# Editing a nanobody against a bacterial response regulator domain

The target is a response regulatory domain-containing protein from the Rhizobium/Agrobacterium group, possibly just one domain of it. The binding site combines helix surfaces, neighboring strands and the N-terminal loop.

Target sequence: MDIDVQKDRTIVAIAADDAMLRSLAFALGVEGFHVLGCASWRAARPLIAGSVCVIVDVDICRKDADARRSLEDSANRIIVLTDGMPSPEAARNHRLVAKPLEGSDILAEVDRFRRALGTNT

The binder is a 113-residue nanobody, numbered sequentially rather than by an antibody scheme.

Starting sequence: EVQLVESGGGVVQPGGSLRLSCVASRISYFLFASAWYRQTPGNQRDWLATISFNFDPVYADSVKGRFTVSRDNAKNTVYLQMNSLRPEDTALYYCRDYRSDYWGQGTLVTVSS

Backbone model:
């Protein structure tokens, strides 16, 4: 394990846009979450197992085949940030949150995974 | 896009102290987490500490109370203050930027009498 994390508080956020990563880190940090911001799926991969969930920009899923393969696994705890364009790669087993982000929308989805983690572990 | 350079390693006696530095070229805001790891020959890198702007530093049990991670945003630098050093702390020490999964080249710490 790459980090000794409190799994119920750690979130991995993946986007190429640093402003998006900053916004997620700030909004979720106010609620007590430890946000690890990554610019690519490759950078995030070793961190995923130690997290409550992954929040990934749909643009990452569009360009990274490993990210798309990870979306196929329903055991992965992934929230995809959508841009309103058709995104077949994002439609399956994962929670969707549309951009531009509102803090309450993303918090609700994160809390859903945190509660599931406590009941299923 | 991110370059990390560790420094501050050296030879120190048991019970001594060292301060390691990790200078980053592009992460002056430190919105992203940075971490310290160490590695001995033949082993995986061991996580030691993580620092970010949005949560208090987190430490591995093996170093809690002896090591302190800190940050100077004006210098784009993350530090590891290592106190009460022991021979088992001998290792190659790395810093890591989680944003890009970029690692430095490492700085060697040797604790011996």
């Amino acid at each position: 394990m790459d980090i000794d994390v409190q799994k119920d508080r750690t979130i991995v956020a993946i986007a190429a846009d640093d402003a998006m990563l900053r916004s997620l880190a700030f909004a979720l940090g106010v609620e007590g979450f430890h946000v690890l911001g990554c610019a690519s799926w490759r950078a995030a991969r070793p961190l995923i197992a130690g997290s409550v969930c992954v929040i990934v920009d749909v643009d990452i899923c569009r360009k990274d085949a490993d990210a798309r393969r990870s979306l196929e696994d329903s055991a992965n705890r992934i929230i995809v940030l959508t841009d309103g364009m058709p995104s077949p790669e994002a439609a399956r087993n994962h929670r969707l949150v549309a951009k531009p982000l509102e803090g309450s929308d993303i918090l609700a989805e994160v809390d859903r995974f945190r509660r599931a983690l406590g009941t299923n572990t | 896009e991110v370059q990390l350079v560790e420094s501050g390693g050296g030879v120190v006696q048991p019970g001594g102290s060292l301060r390691l530095s990790c200078v980053a070229s592009r992460i002056s805001y430190f919105l992203f987490a940075s971490a310290w790891y160490r590695q001995t020959p033949g082993n995986q890198r061991d996580w030691l500490a993580t620092i970010s702007f949005n949560f208090d530093p987190v430490y591995a049990d093996s170093v809690k109370g002896r090591f302190t991670v800190s940050r100077d945003n004006a210098k784009n630098t993350v530090y590891l203050q290592m106190n009460s050093l022991r021979p088992e702390d001998t290792a190659l020490y790395y810093c890591r930027d989680y944003r890009s999964d970029y690692w430095g080249q490492g700085t060697l710490v040797t604790v011996s009498s």

Nothing here is measured: every structure and every outcome is computed.

In the starting model, the binder's CDR1 lays L31 against target R22, and F32 against target D18, L21 and G37. In CDR2, F53 covers target A25 and F26, N54 hydrogen-bonds to the backbone of target A25, and F55 meets target H34 and L36. In CDR3, R96 and R99 form salt bridges with target D2 and D18 respectively, while Y98 rests on target L47.

Each variant is built on and compared with the baseline, the best design so far. Residues belong to the binder unless marked as the target's.

## R99G

R99G in CDR3 is predicted to impair binding severely. Besides its salt bridge, R99 lies against target A39 and shares a backbone hydrogen bond with it. The variant cannot be placed reliably on the target. Glycine removes the side chain and loosens the backbone, and either could unsettle the loop.

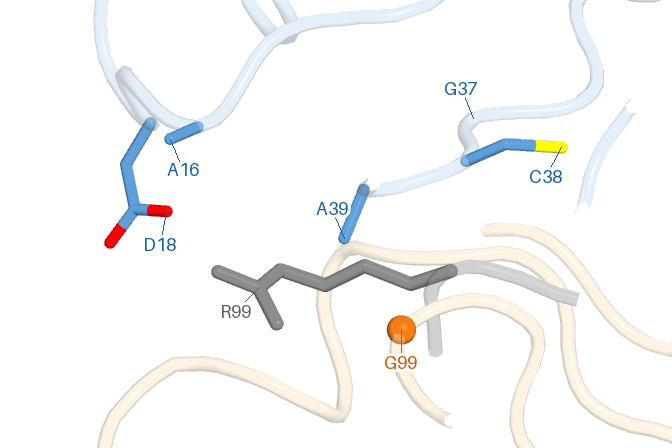
R99G beside target D18 and A39, with the old side chain in gray, the new in orange and target residues in blue. Here and below, any dashes link polar atoms that lie close in one sampled model; the text goes by what most predictions agree on, which may be fewer bonds.

## S28D and S100Y

The calculation disfavors S28D in CDR1 combined with S100Y in CDR3. S28 has no lasting contact, and S100 only grazes target A43. The edits add a charge and a large ring, but the variant's placement is uncertain, and neither can be singled out.

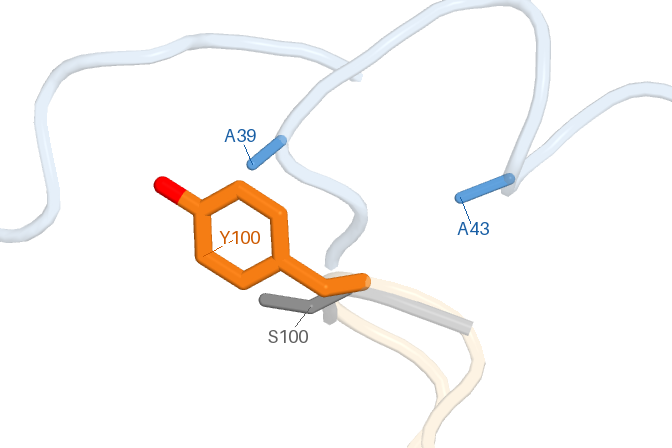
S100Y near target A39 and A43.

## N54G and D56S

Together, the CDR2 edits N54G and D56S are strongly disfavored, and the model settles on no clear binding mode. Glycine lacks the amide with which N54 can bond to the backbone of target A25. D56 has no steady partner, so N54G is the likelier cause, though it is not isolated.

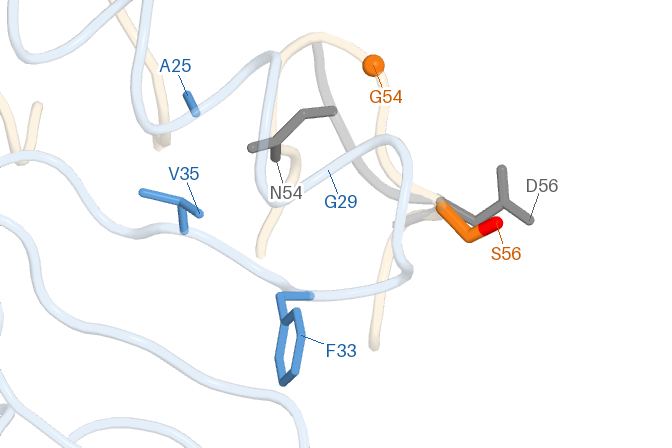
N54G and D56S laid onto the baseline pose near target A25 and V35.

## F30S and S52D

Pairing F30S in CDR1 with S52D in CDR2 is predicted to impair binding. F30 makes no consistent contact and S52 merely brushes target V35. With no dependable model of the new complex, the contacts leave this loss unexplained.

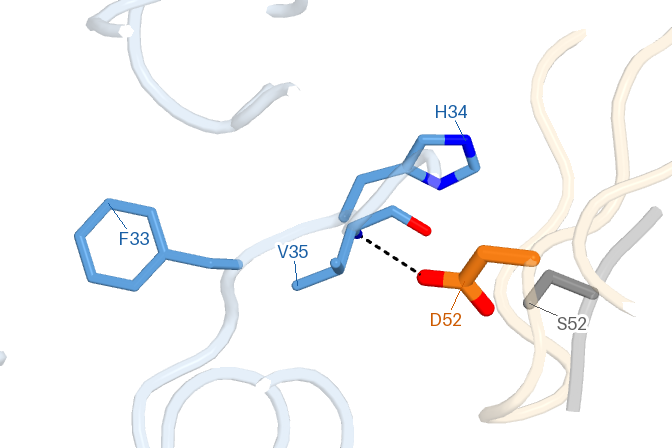
S52D beside target F33, H34 and V35.

## V58L and Y98R

V58L in CDR2 with Y98R in CDR3 is heavily disfavored by the calculation. V58 only skims target H34, whereas Y98 rests on target L47, and the variant has no reliable placement. Charged arginine is plausibly a poor substitute for a ring beside leucine, but V58L may contribute.

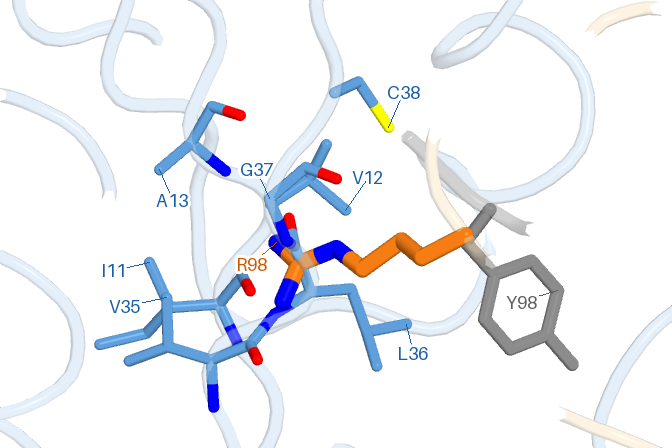
Y98R laid onto the baseline pose near target L36, G37 and C38.

## R99Y and S100V

R99Y with S100V leaves predicted binding essentially unchanged, and the baseline stays. Tyrosine gives up the salt bridge to target D18 but keeps the backbone bond to target A39 and lies against target L21, C38 and A39. V100 touches the target only lightly. Elsewhere, F32 replaces L31 against target R22, and R96 loses its salt bridge. In this setting, ring packing may make up for lost charge pairing.

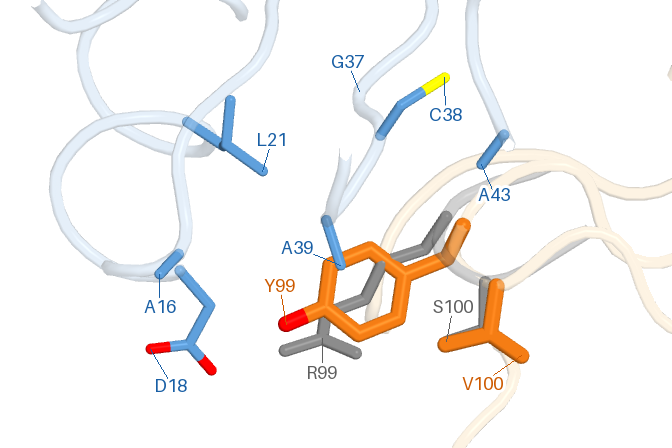
R99Y and S100V among target D18, L21, A39 and A43.

## R99M

On its own, R99M is predicted to impair binding greatly, leaving no trustworthy pose. Methionine is long and flexible but offers neither arginine's charge for target D18 nor tyrosine's flat ring. Length alone seems insufficient.

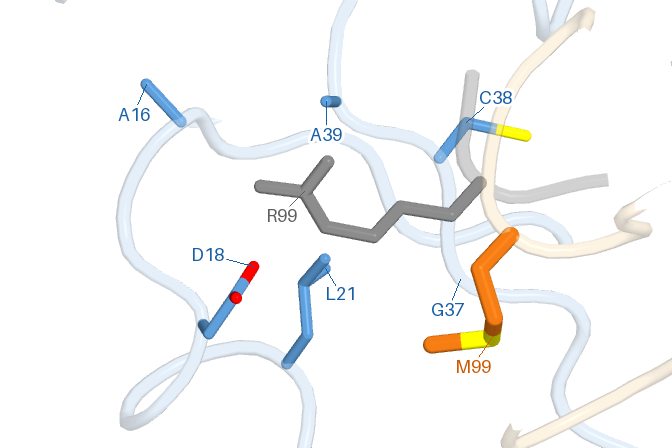
R99M laid onto the baseline pose near target D18, L21 and A39.

## N54H

The calculation strongly disfavors N54H, and the binder's position becomes uncertain. Histidine can form hydrogen bonds, but its ring is bulkier than an amide and holds its polar atoms differently. The bond to target A25 probably depends on asparagine's geometry.

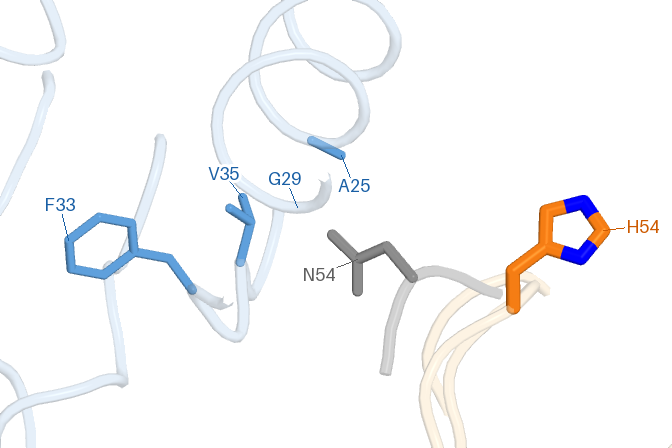
N54H laid onto the baseline pose near target A25 and G29.

## N54F

N54F is predicted to impair binding sharply. The phenyl ring cannot hydrogen-bond to the backbone of target A25, and no convincing alternative pose appears. Hydrophobic bulk apparently does not replace that polar contact.

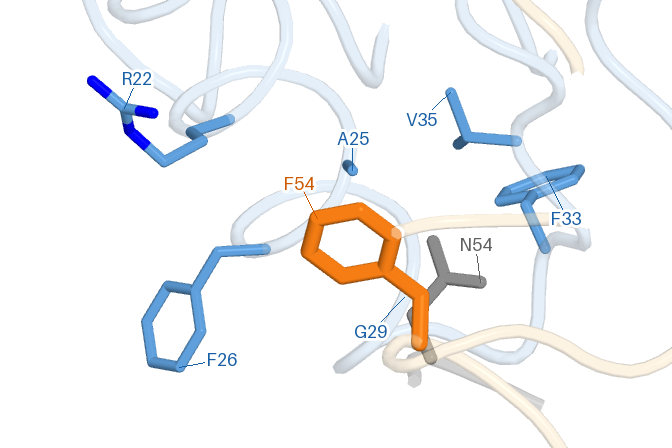
N54F laid onto the baseline pose near target A25, F26 and G29.

## N54V and R96Q

Combining N54V with R96Q in CDR3 is strongly disfavored. Valine has no polar group for target A25, and glutamine has no charge for target D2. The variant does not dock reliably, and either loss could be responsible.

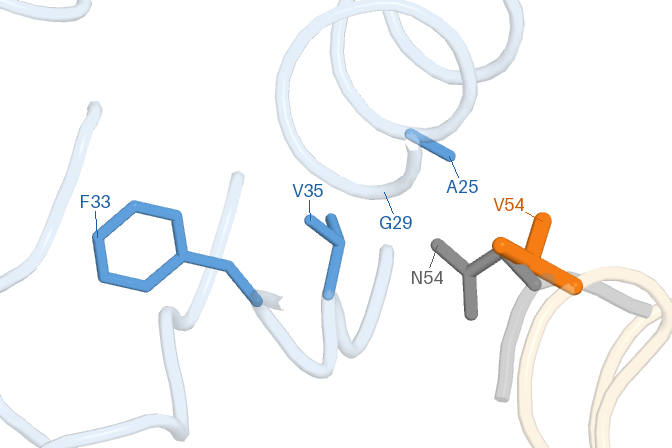
N54V laid onto the baseline pose near target A25 and V35.

## S52D and S100Y

S52D together with S100Y is predicted to improve binding, and this variant becomes the baseline. Both serines were only marginally in contact. D52 now lies against target H34 and hydrogen-bonds to the backbone of target V35, where a carboxylate can accept a bond from the strand's amide. Y100 covers the small, nonpolar target A39.

Nearby, A33 meets target L36 and D56 forms a salt bridge with target R9, while F55 leaves target H34 and L36. F32 takes over target R22 from L31. Each edit appeared earlier in a disfavored pair, so its partner matters, and the credit here belongs to the combination.

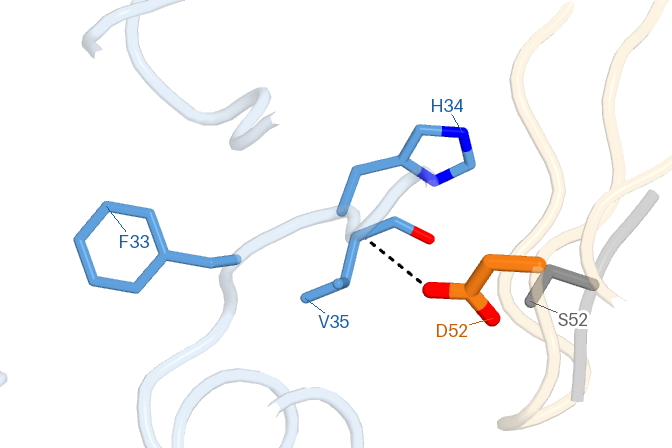
S52D alongside target F33, H34 and V35.

## Y98H

The single edit Y98H is predicted to impair binding severely. In this baseline Y98 sits against target L36 and L47, and with histidine the pose becomes unreliable. A smaller, more polar ring probably covers these leucines poorly.

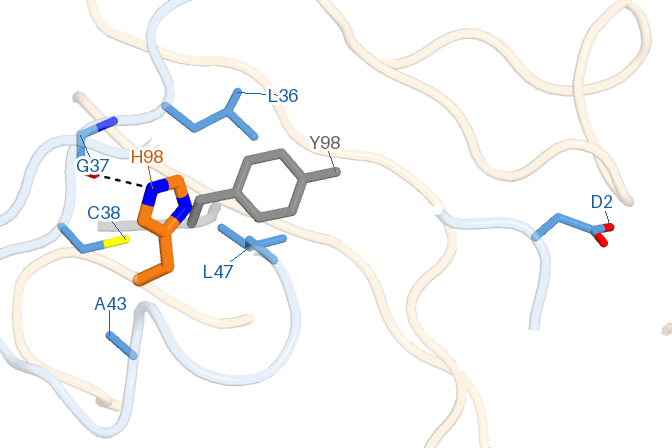
Y98H near target L36 and L47.

## S28D and V58I

The calculation favors S28D with V58I, and both are carried forward. Position 28 still has no steady contact. I58 meets target Q6 and H34, as V58 does in the baseline, and its extra carbon may fill the space better.

D52 trades its bond to target V35 for one to target H34, D56 loses its salt bridge, and W47 loses contact with target D2. These changes do not clearly explain the gain, and neither edit is isolated.

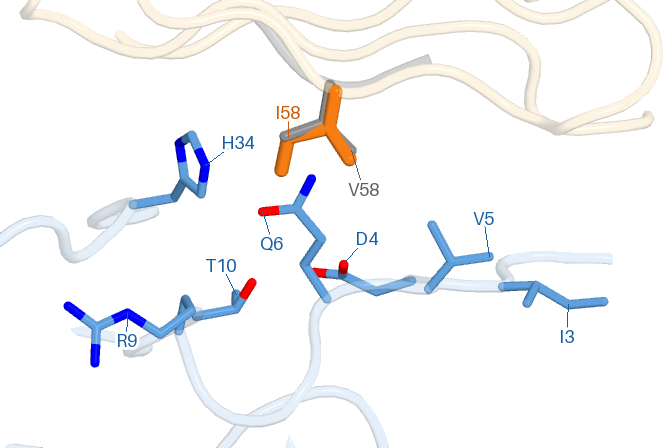
V58I beside target Q6 and H34.

## P57V and D101N

P57V in CDR2 plus D101N in CDR3 is disfavored by the calculation. Position 57 swaps a faint contact with target H34 for one with target R9, and N101 lies against target A43 just as D101 does. The contacts explain little, though losing proline's rigidity or aspartate's charge could matter.

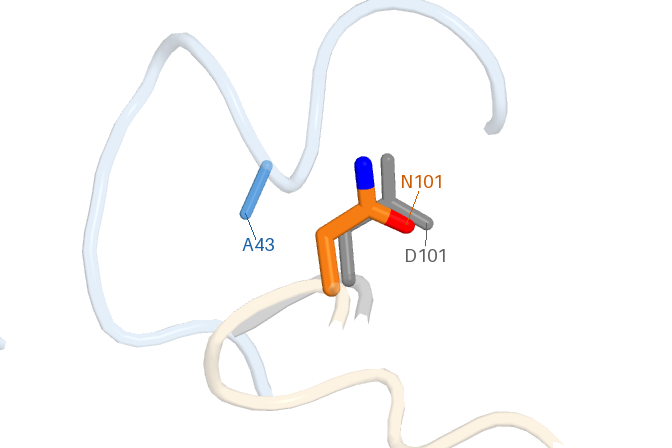
D101N next to target A43.

## N54Y

N54Y is predicted to impair binding greatly. The tyrosine reaches target F26, but the bond to target A25 disappears, the binder shifts, and R99 loses contact with target C38. A new aromatic contact seems a poor exchange for a hydrogen bond that may help position the whole nanobody.

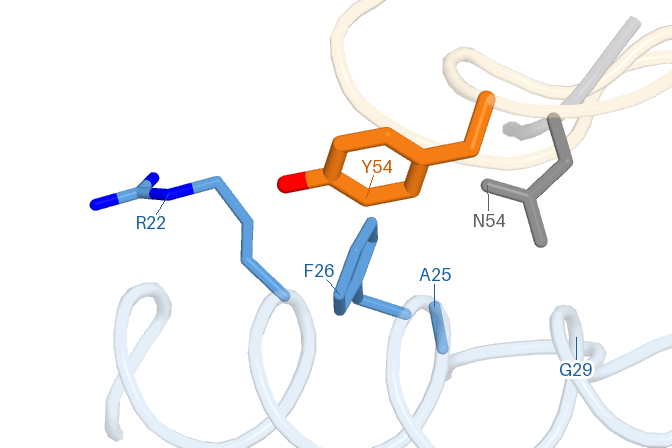
N54Y near target A25 and F26.

## Y98T and D101F

The CDR3 pair Y98T and D101F is heavily disfavored and yields no dependable pose. Threonine is probably too short to span target L36 and L47, while phenylalanine adds bulk where D101 meets target A43. Their effects cannot be separated.

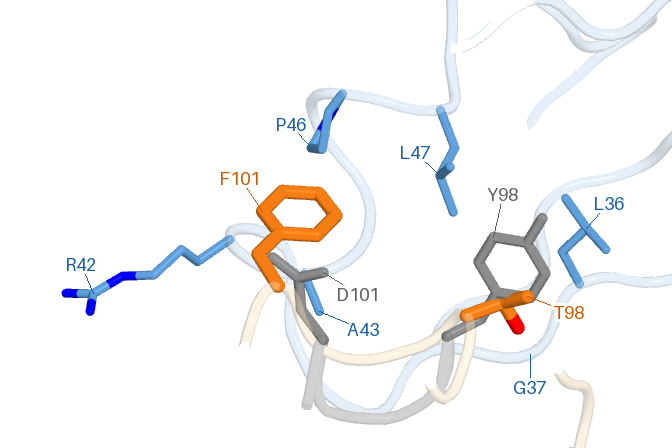
Y98T and D101F laid onto the baseline pose near target L36, A43 and L47.

## D56N and R99I

D56N with R99I is predicted to impair binding sharply, and the pose is left undefined. D56 only grazes target H34. R99, by now, pairs with target D18, lies along target L21, C38 and A39, and makes backbone bonds to target G37 and A39. Branched, uncharged isoleucine is the likelier problem, although D56N is not cleared.

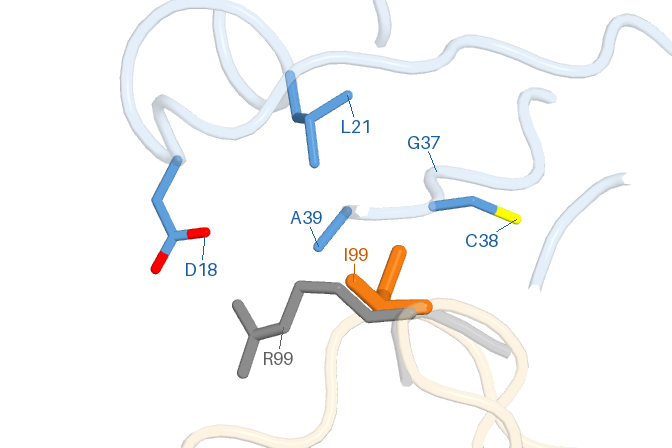
R99I laid onto the baseline pose near target D18, L21 and A39.

## D52I and R99Y

The calculation strongly disfavors D52I with R99Y, finding no settled placement. The edits remove the side chains that bond to target H34 and D18. R99Y was tolerated earlier, which casts suspicion on D52I, but both the baseline and the partner edit differ.

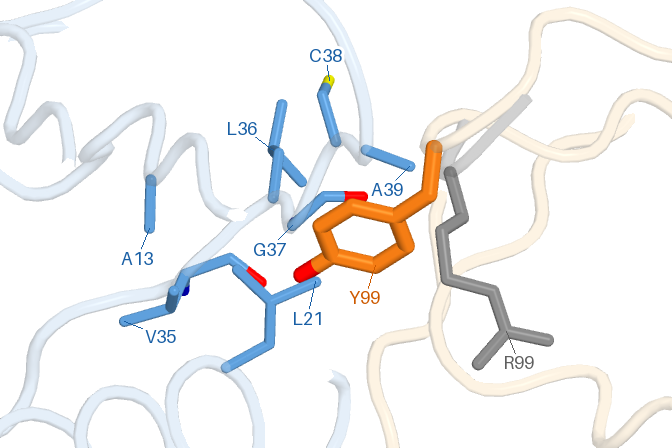
R99Y laid onto the baseline pose near target L21, C38 and A39.

## F53I

F53I in CDR2 is predicted to improve binding and is kept. F53 rests on target A25, whereas I53 lies against target R22, whose side chain has a nonpolar stem. F30 also reaches target R22, F32 gains contact with target D18, and framework Y37 meets target D2, while D52 loses its bond to target H34. The smaller side chain may let CDR1 settle closer to the helix.

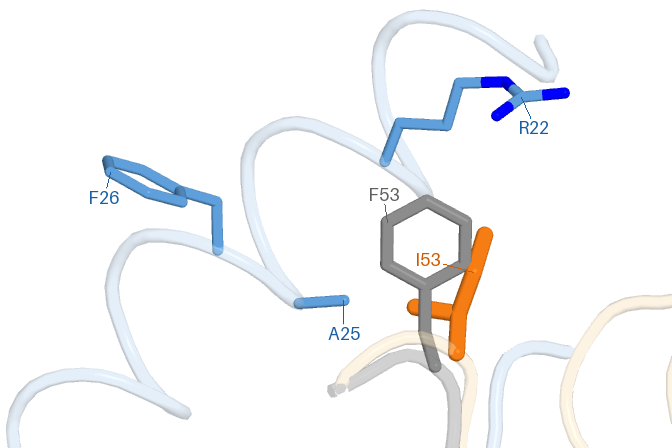
F53I beside target R22, A25 and F26.

## The resulting design

The best design carries S28D, S52D, F53I, V58I and S100Y. Its predicted binding is far better than that of the start, and its interface is modelled with confidence.

Final sequence: EVQLVESGGGVVQPGGSLRLSCVASRIDYFLFASAWYRQTPGNQRDWLATIDINFDPIYADSVKGRFTVSRDNAKNTVYLQMNSLRPEDTALYYCRDYRYDYWGQGTLVTVSS

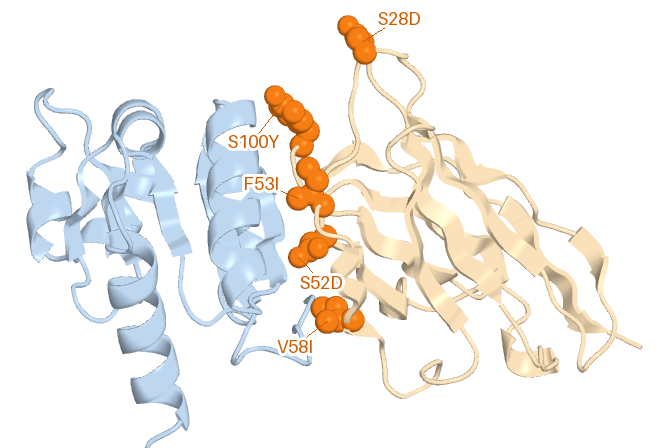
The final complex, with the target in pale blue, the binder in pale orange and side chains that differ from the start as orange spheres.

## What this target wants

The predictions favor asparagine at 54, bonded to the backbone of target A25, and tyrosine at 98, covering target L36 and L47. Every variant replacing either is strongly disfavored. At 99 they favor arginine, which combines a salt bridge to target D18 with packing and a backbone bond at target A39. Tyrosine is tolerated there in only one setting.

Around target R22, the favored surface is hydrophobic, made of F30, F32 and I53. D52 by the strand at target H34 and V35, Y100 over target A39, and I58 against target Q6 and H34 are also favored, though only as members of pairs. In the final model, salt bridges from R96 to target D2 and from D56 to target R9 complete the interface, but these come and go between models and are less certain.

The calculations argue against rings at 54, smaller or charged residues at 98, and glycine or aliphatic side chains at 99. They also caution against dismissing an edit because of one disfavored pair, since it may fare differently with another partner.